The site on this Bacillota SpoVT-AbrB domain-containing protein posed a mixed chemical problem. A small hydrophobic patch lay among many acidic side chains, next to a strand with backbone groups available for hydrogen bonding. A binder had to cover the nonpolar surface while accommodating the charge around it.

Target sequence: MSAIKVKSVKPLKNQILEVEFVNKEVKLYDVKQLFEEFEDYKLLMNDDIFNLVHVDCGGSAIVFNEDLDITEHELYENGVSQTKIVNKTLYKNGQGRIGSKINIPLGWIQHLGVTEEDQEIQLTFLGDKIIIQK

Starting minibinder, 89 residues: SKAKAEILTDENGKEYVEITVPIDEKDYEPHLEKVLPGNPEVIEELKEHIEKMKKQGIFGIFLRKNVKVKDKNGNEREERQRIRLDIIR

Folding the sequences together gives this model.
């Protein structure tokens, strides 16, 4: 089957790629998942190489350099969708007060750099969105 | 067999090999021999990668292999060939 083409790619921290596809889907792809079988891809731990990434071949590949590229098919099939619907954000506690909470996927918050030793995060409310950042 | 292998040209005018194998297909070796004649060791390495990709759920990667090719005069040389391995459902 013809794979969905890549529209844009952005290198993020920890060797994660943000990949936008022509159908407007956005997925995160961790290049480290290739390392066990494909040793040459360990060169992507060097940020000088990792940050060279760009879309090539009409969206059928992303390219880091002459030796390292990844197909759109791999990115689409093994990328993780960024959007998650969460519910049950309002609750009543034992004293009858209304509170709110949002369950953030553990992997997302760990990727931001939250650890047991450093759990502080910033929330910025913009009226129609909340930005969460470390 | 619904596997295929082709020699294609990228947007920069460079040749590469594209190998596409259905995830349940086992009879793909003749396609590899067609695009990589005289390279039995490279073909065996590619088969190993293809079968591991199927097992690990990896669907598309590029490899570089030193491949024996013949020029217009029949002289053999090695080229570093870009090879796309693609697994399809």
């Amino acid at each position: 089957m013809s794979a969905i083409k890549v529209k844009s790619v952005k290198p993020l921290k920890n060797q994660i790629l943000e990949v936008e596809f022509v159908n407007k889907e956005v997925k995160l792809y961790d290049v480290k998942q290739l390392f066990e079988e494909f040793e040459d891809y360990k060169l992507l731990m060097n940020d000088d190489i990792f940050n060279l990434v760009h879309v090539d071949c009409g969206g059928s590949a992303i390219v880091f350099n002459e030796d390292l590229d990844i197909t759109e098919h791999e990115l689409y099939e093994n990328g993780v969708s960024q959007t998650k619907i969460v519910n049950k954000t309002l609750y009543k506690n034992g004293q009858g007060r209304i509170g709110s909470k949002i369950n953030i996927p553990l992997g997302w918050i760990q990727h931001l750099g939250v650890t047991e030793e450093d759990q502080e995060i910033q929330l910025t409310f913009l009226g129609d969105k909340i930005i969460i950042q470390k | 067999s619904k596997a295929k292998a082709e020699i294609l040209t990228d947007e920069n005018g460079k040749e590469y090999v594209e190998i596409t194998v259905p995830i349940d297909e086992k009879d793909y070796e003749p396609h590899l021999e067609k695009v990589l004649p005289g390279n039995p060791e490279v073909i065996e390495e590619l088969k190993e990668h293809i079968e591991k990709m199927k097992k690990q759920g990896i669907f598309g990667i590029f490899l570089r292999k030193n491949v024996k090719v013949k020029d217009k005069n029949g002289n053999e040389r090695e080229e570093r060939q870009r090879i796309r391995l693609d697994i399809i459902r």

All structures and outcomes described here were predicted by computation, and none was checked by experiment.

In the starting model, the binder's second helix lay against target E37 and F38. A loop led into its third strand, which ran past target Y41, D69 and T71, while its fourth strand presented arginines to target carboxylates. Each variant was made from the current lead, initially this design, and compared with it.

## Variant 1: F59->G/R80->K

Binder F59, in the loop, packed against target H73 and E77 and made a backbone hydrogen bond to E74. R80, on the fourth strand, formed a salt bridge with target D67. The pair of edits was predicted to be harmful. Lysine kept the bridge and glycine kept the backbone bond, but the ring's packing vanished. That loss was the likelier cause, although the edits were not separated.

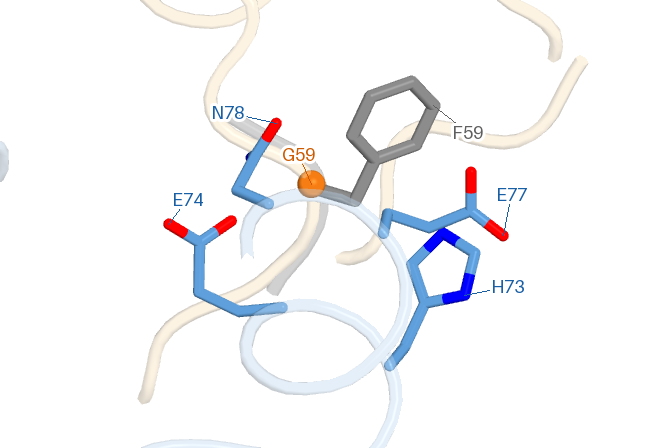
F59->G beside target H73, E74, E77 and N78, with the old side chain gray, the new one orange and target residues blue. Here and below, any dashes link polar atoms that lie close in one sampled model; the description keeps to bonds found in a majority of the models.

## Variant 2: E11->D/I61->P

Binder loop residue E11 hydrogen-bonded to the backbone of target C57 and G58, close to the like charge of D56. I61, on the third strand, packed against target L34, F38 and Y41. The edits were predicted to be harmless, bringing no clear gain, and were not kept. Proline touched target F38, Y41 and D69 but not L34, and binder I58 lost its hydrophobic contacts. New packing by binder D10 and Y16 on target C57 may have compensated.

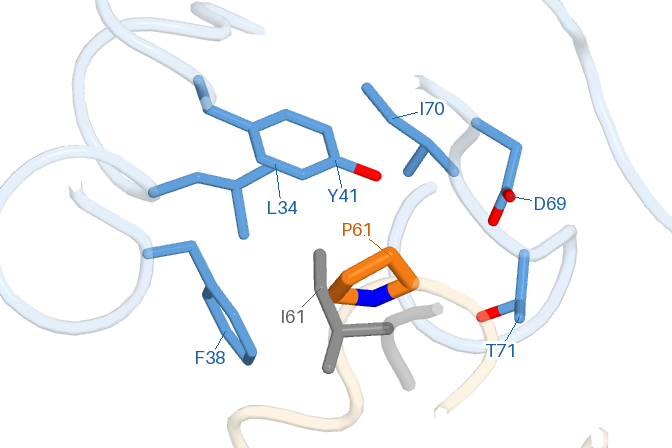
I61->P with target L34, F38, Y41, D69, I70 and T71.

## Variant 3: E11->Q/R80->D

These edits neutralized binder E11, near target D56, and reversed the charge of R80, the partner of target D67. They were predicted to be very harmful, and the binder could no longer be placed reliably. Replacing a salt bridge with facing carboxylates was a plausible cause, though the glutamine's share was unknown.

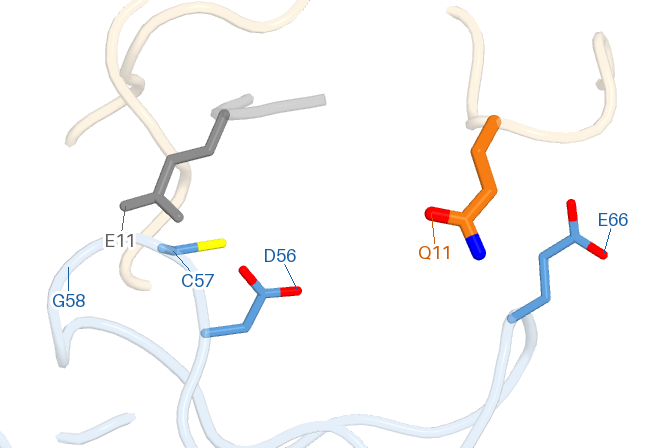
E11->Q laid onto the earlier design's pose, near target D56, C57, G58 and E66.

## Variant 4: I61->Y

Binder I61 sat in the hydrophobic patch formed by target L34, F38 and Y41. Tyrosine here was predicted to be harmful. It still touched F38 and Y41 but no longer reached L34. The proline variant had lost that contact without a net penalty, so a poor fit of the bulky ring seemed the better explanation.

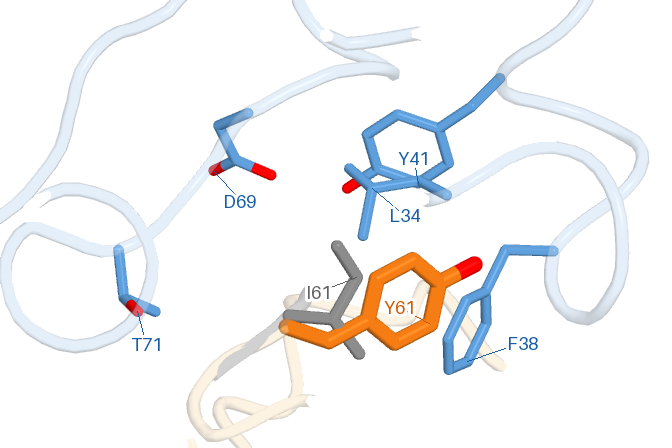
I61->Y among target L34, F38, Y41, D69 and T71.

## Variant 5: I87->T

Binder I87, on the fourth strand, met the target only through a backbone hydrogen bond to H73. The prediction for threonine was strongly harmful, with no dependable arrangement of the complex. Threonine can make the same backbone bond, so the contacts did not explain this. A hydrophobic side chain may have been needed to support the binder's own structure.

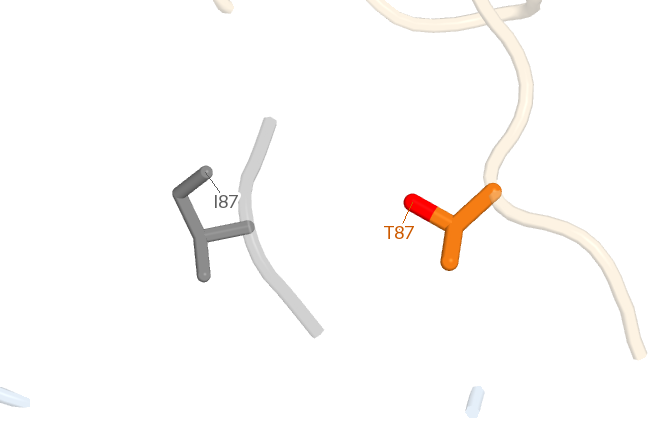
I87->T laid onto the earlier design's pose, with no target residue close enough to draw.

## Variant 6: K14->Q/D86->Y

Binder K14, on the second strand, had no consistent target contact, and D86, on the fourth, only grazed target H73. Together the edits were predicted to be very harmful, leaving the binder's position uncertain. Tyrosine might have crowded the surface around H73, but such sparse contacts could not establish a cause.

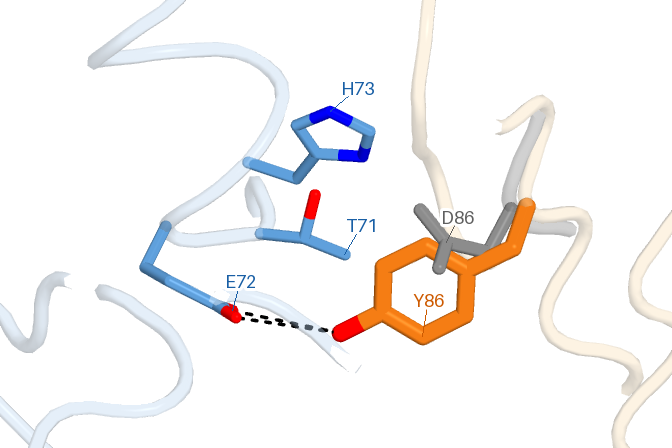
D86->Y beside target T71, E72 and H73.

## Variant 7: E11->D/F62->K

Binder E11 lay against target C57. F62, on the third strand, covered target A61, D69 and T71 and made a backbone hydrogen bond to Y41. This combination was predicted to be harmful. D11 still touched C57, and K62 kept the backbone bond but packed only on D69. Binder R64 and R82 both lost their salt bridges to D69, suggesting that lysine disturbed the existing charge pairing without replacing it.

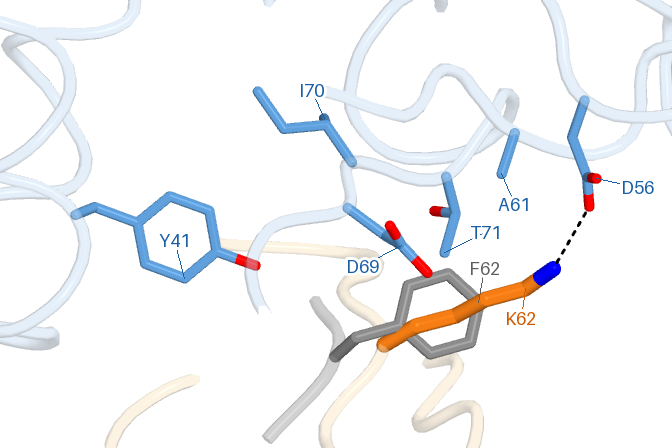
F62->K with target Y41, D56, A61, D69, I70 and T71.

## Variant 8: F59->M

The ring of binder F59 rested on target H73 and E77. Methionine was predicted to be helpful, and this variant became the current lead. M59 gave up H73 but kept the E77 packing and the backbone bond to E74, and binder G60 gained its own backbone bond to E74. That bond had also appeared in variant 1, so the advantage probably lay in letting the loop settle while retaining nonpolar packing.

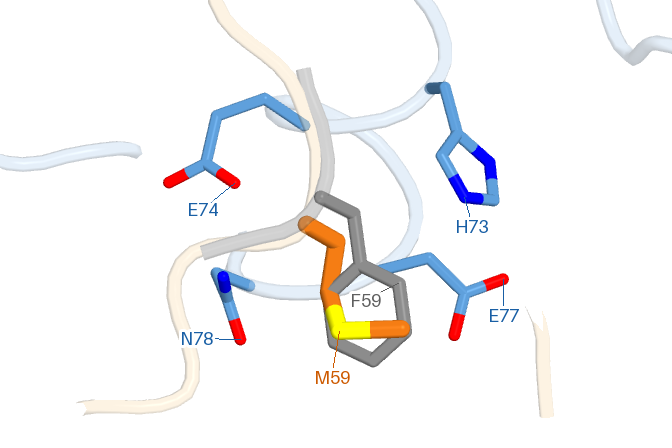
F59->M next to target H73, E74, E77 and N78.

## Variant 9: K52->R/I87->L

In the current lead, binder K52 on the second helix packed against target E37 without a salt bridge, and I87 bonded through its backbone to target H73. The two edits were predicted to be helpful, and both were carried forward. R52 formed a salt bridge with E37, and binder Q56 gained a hydrogen bond to the same glutamate. Leucine preserved the backbone bond and, unlike threonine, the hydrophobic character. Better pairing with E37 was an attractive explanation, but neither edit was tested alone.

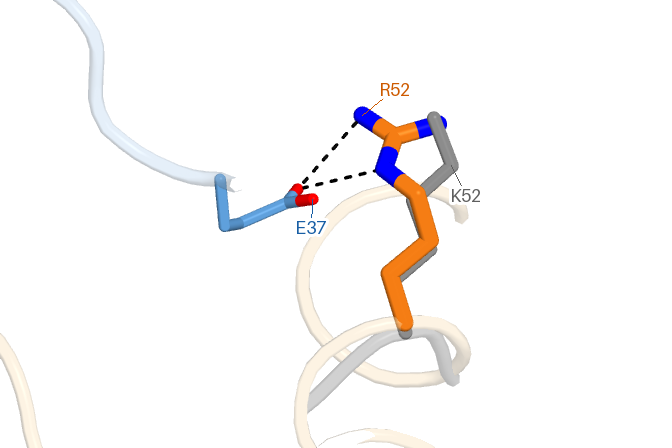
K52->R beside target E37.

## Variant 10: E18->Q/R84->H

Binder E18, on the second strand, made no lasting target contact. R84, on the fourth, packed on target T71, formed a salt bridge with E72 and hydrogen-bonded to the backbone of S60. The predicted effect was very harmful. Q18 remained out of contact, while H84 kept only the T71 packing. Histidine, shorter and mostly uncharged, probably could not supply arginine's polar interactions.

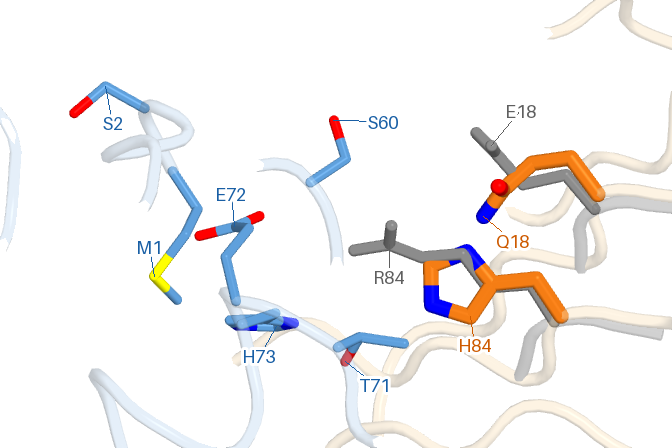
R84->H and E18->Q with target M1, S2, S60, T71, E72 and H73.

## Variant 11: R80->W

Binder R80 paired with target D67. Tryptophan was predicted to be strongly harmful and found no stable contact with the target. Taken with the earlier lysine, which kept the bridge, and aspartate, which could not have, this suggested a preference for positive charge here.

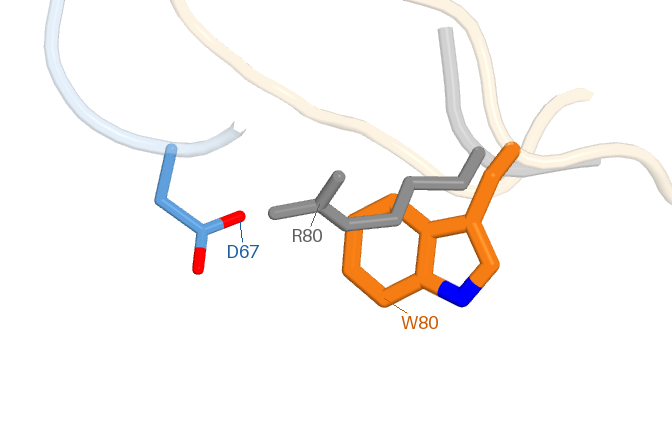
R80->W near target D67.

## Variant 12: M59->N

Binder M59 packed on target E77 and bonded through its backbone to E74. Asparagine in its place was predicted to be very harmful. It kept both contacts and even added a hydrogen bond to target N78, although binder Q56 lost its bond to target E37. The contacts alone hardly explained so large a penalty. Shielding an amide from water may have cost more than the new bond returned.

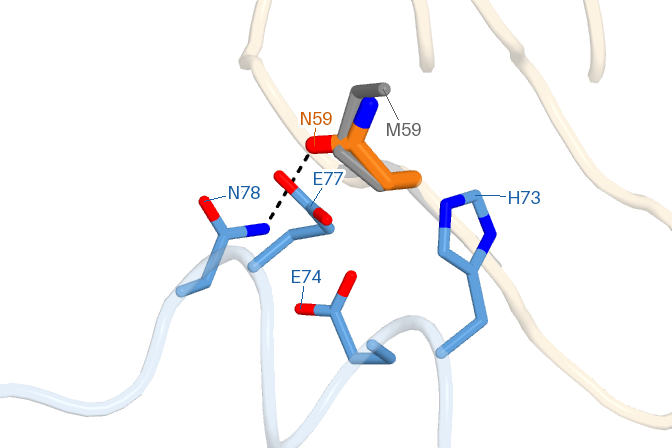
M59->N with target H73, E74, E77 and N78.

## Variant 13: Q56->R

Binder Q56, at the end of the second helix, hydrogen-bonded to target E37. The change to arginine was predicted to be harmful. R56 nevertheless formed salt bridges with both target E36 and E37, so the contacts offered no explanation. Exposed salt bridges often contribute little, and binder R52 already served E37.

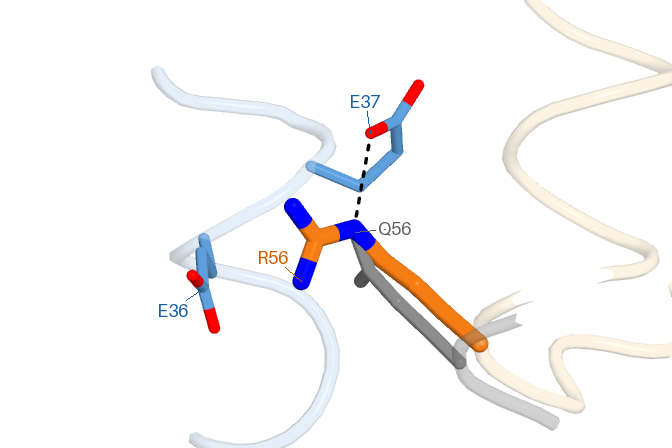
Q56->R facing target E36 and E37.

## Variant 14: G60->K

Binder G60, at the start of the third strand, made a backbone hydrogen bond to target E74. Lysine was predicted to be severely harmful, and no trustworthy complex emerged. Despite the nearby acids, the backbone probably approached the target too closely to leave room for a long side chain, or needed glycine's conformational freedom.

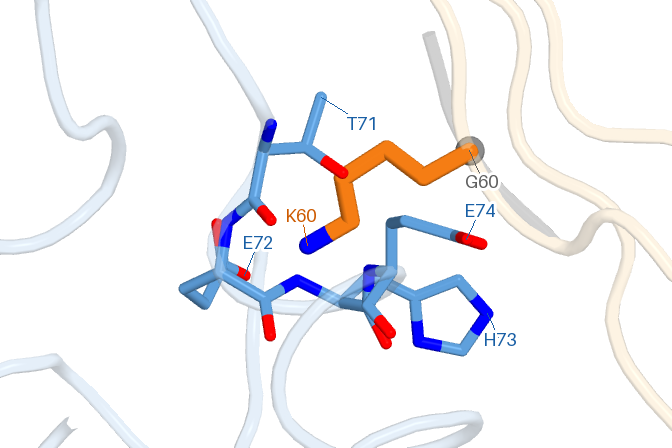
G60->K laid onto the earlier design's pose, beside target T71, E72, H73 and E74.

## Variant 15: R84->F

Binder R84 reached across target T71 to E72 and the S60 backbone. With phenylalanine the prediction was very harmful, and the binder had no well-defined placement. The ring offered neither charge nor hydrogen-bond donors. As with histidine, the result suggested that packing on T71 was not enough.

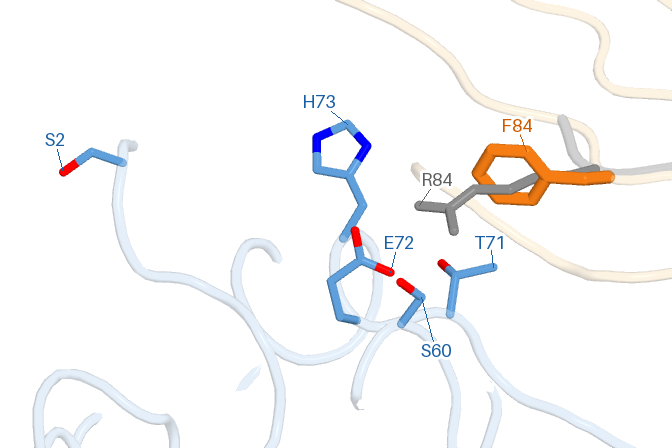
R84->F laid onto the earlier design's pose, with target S2, S60, T71, E72 and H73.

## Variant 16: G57->S/I61->M

Binder G57, in the loop after the second helix, made a backbone hydrogen bond to target N78, and I61 occupied the hydrophobic patch. These edits were predicted to be strongly harmful. Both new residues kept their predecessors' contacts, but binder H49 and Q56 lost their hydrogen bonds to target E37. Serine may have strained the turn, or methionine may have shifted the packing; the variant could not distinguish the two.

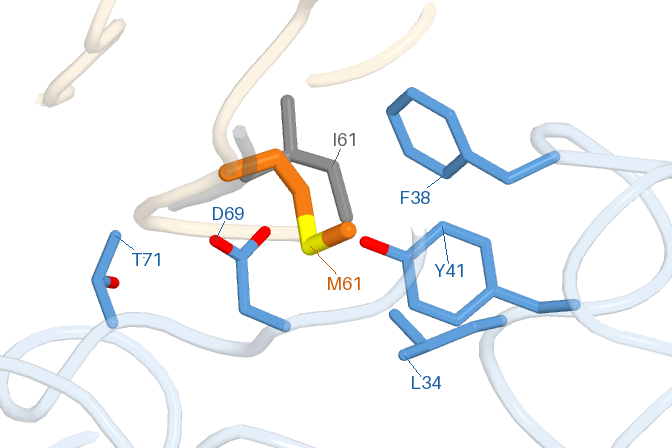
I61->M among target L34, F38, Y41, D69 and T71.

## Variant 17: E11->P/F62->N

In the current lead, binder E11 merely sat near the like charge of target D56. F62 packed on target A61, D69, I70 and T71 and bonded through its backbone to Y41. The pair was predicted to be helpful and became the current lead. P11 made no persistent target contact, while N62 packed on D69 and hydrogen-bonded to it. Binder R82 lost its bridge to D69, but R64 kept its own, unlike in the lysine variant. Relief of repulsion, a compact polar partner for D69, or both may have outweighed the lost contacts.

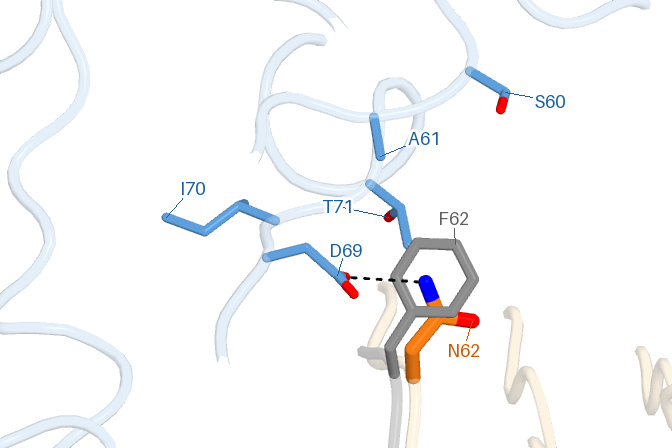
F62->N with target S60, A61, D69, I70 and T71.

## Variant 18: I58->V/D86->E

Binder I58, in the loop, packed on target L34 and F38, and D86 rested against target H73. Both edits were conservative, yet together they were predicted to be very harmful. Valine kept the packing and also touched target E74. E86 hydrogen-bonded to H73 but came close to the like charge of target E72. Binder H49, R52 and Q56 lost their polar bonds to target E37, and K55 formed a salt bridge there instead. Repulsion or a shifted helix could have been responsible.

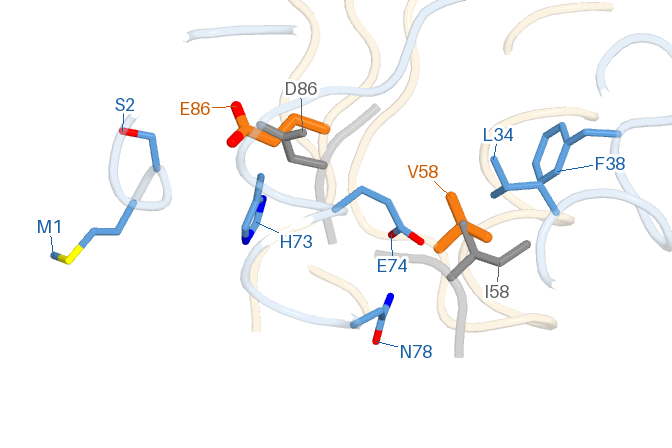
I58->V and D86->E with target M1, S2, L34, F38, H73, E74 and N78.

## What the target wanted

The best design was variant 17, carrying E11->P/K52->R/F59->M/F62->N/I87->L. It was predicted to be far better than the start, with a confidently modelled interface.

Final sequence: SKAKAEILTDPNGKEYVEITVPIDEKDYEPHLEKVLPGNPEVIEELKEHIERMKKQGIMGINLRKNVKVKDKNGNEREERQRIRLDLIR

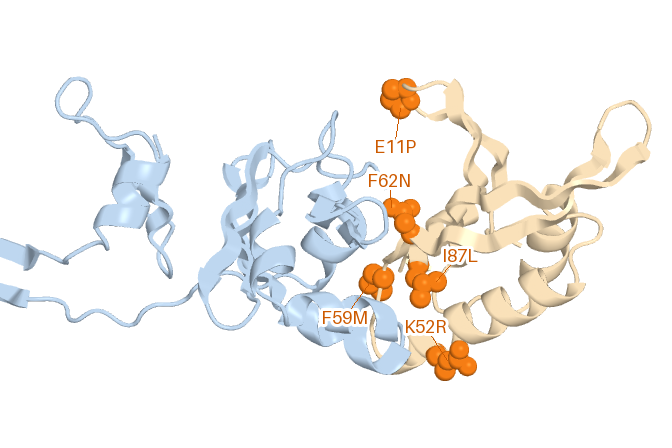
The final complex, with the target pale blue, the binder pale orange and side chains that differ from the start as orange spheres.

The predictions favored aliphatic side chains over target L34, F38 and Y41, supplied by binder I58 and I61 with M53 and L63 alongside. In the adjoining stretch they favored a flexible nonpolar residue at binder position 59, glycine at 60 and probably at 57, preserving backbone bonds to target E74 and N78. Binder position 87 did best with a hydrophobic side chain, even though only its backbone met target H73.

Around this core, the predictions favored specific partners for the target's acids: binder H49, R52 and Q56 for E37, N62 and R64 for D69, and R84 for E72. Arginine also appeared worth keeping at binder position 80, although its bridge to target D67 was not among the final contacts.

They disfavored tyrosine at binder position 61, small polar residues at 59 and 87, and rings in place of R80 or R84. Larger residues at 86 and an acid at 11 were also suspect, though changed only alongside other edits. Adding positive charge was no general solution on this acidic surface, since it fared poorly at binder positions 56 and 60 and, in a paired edit, at 62.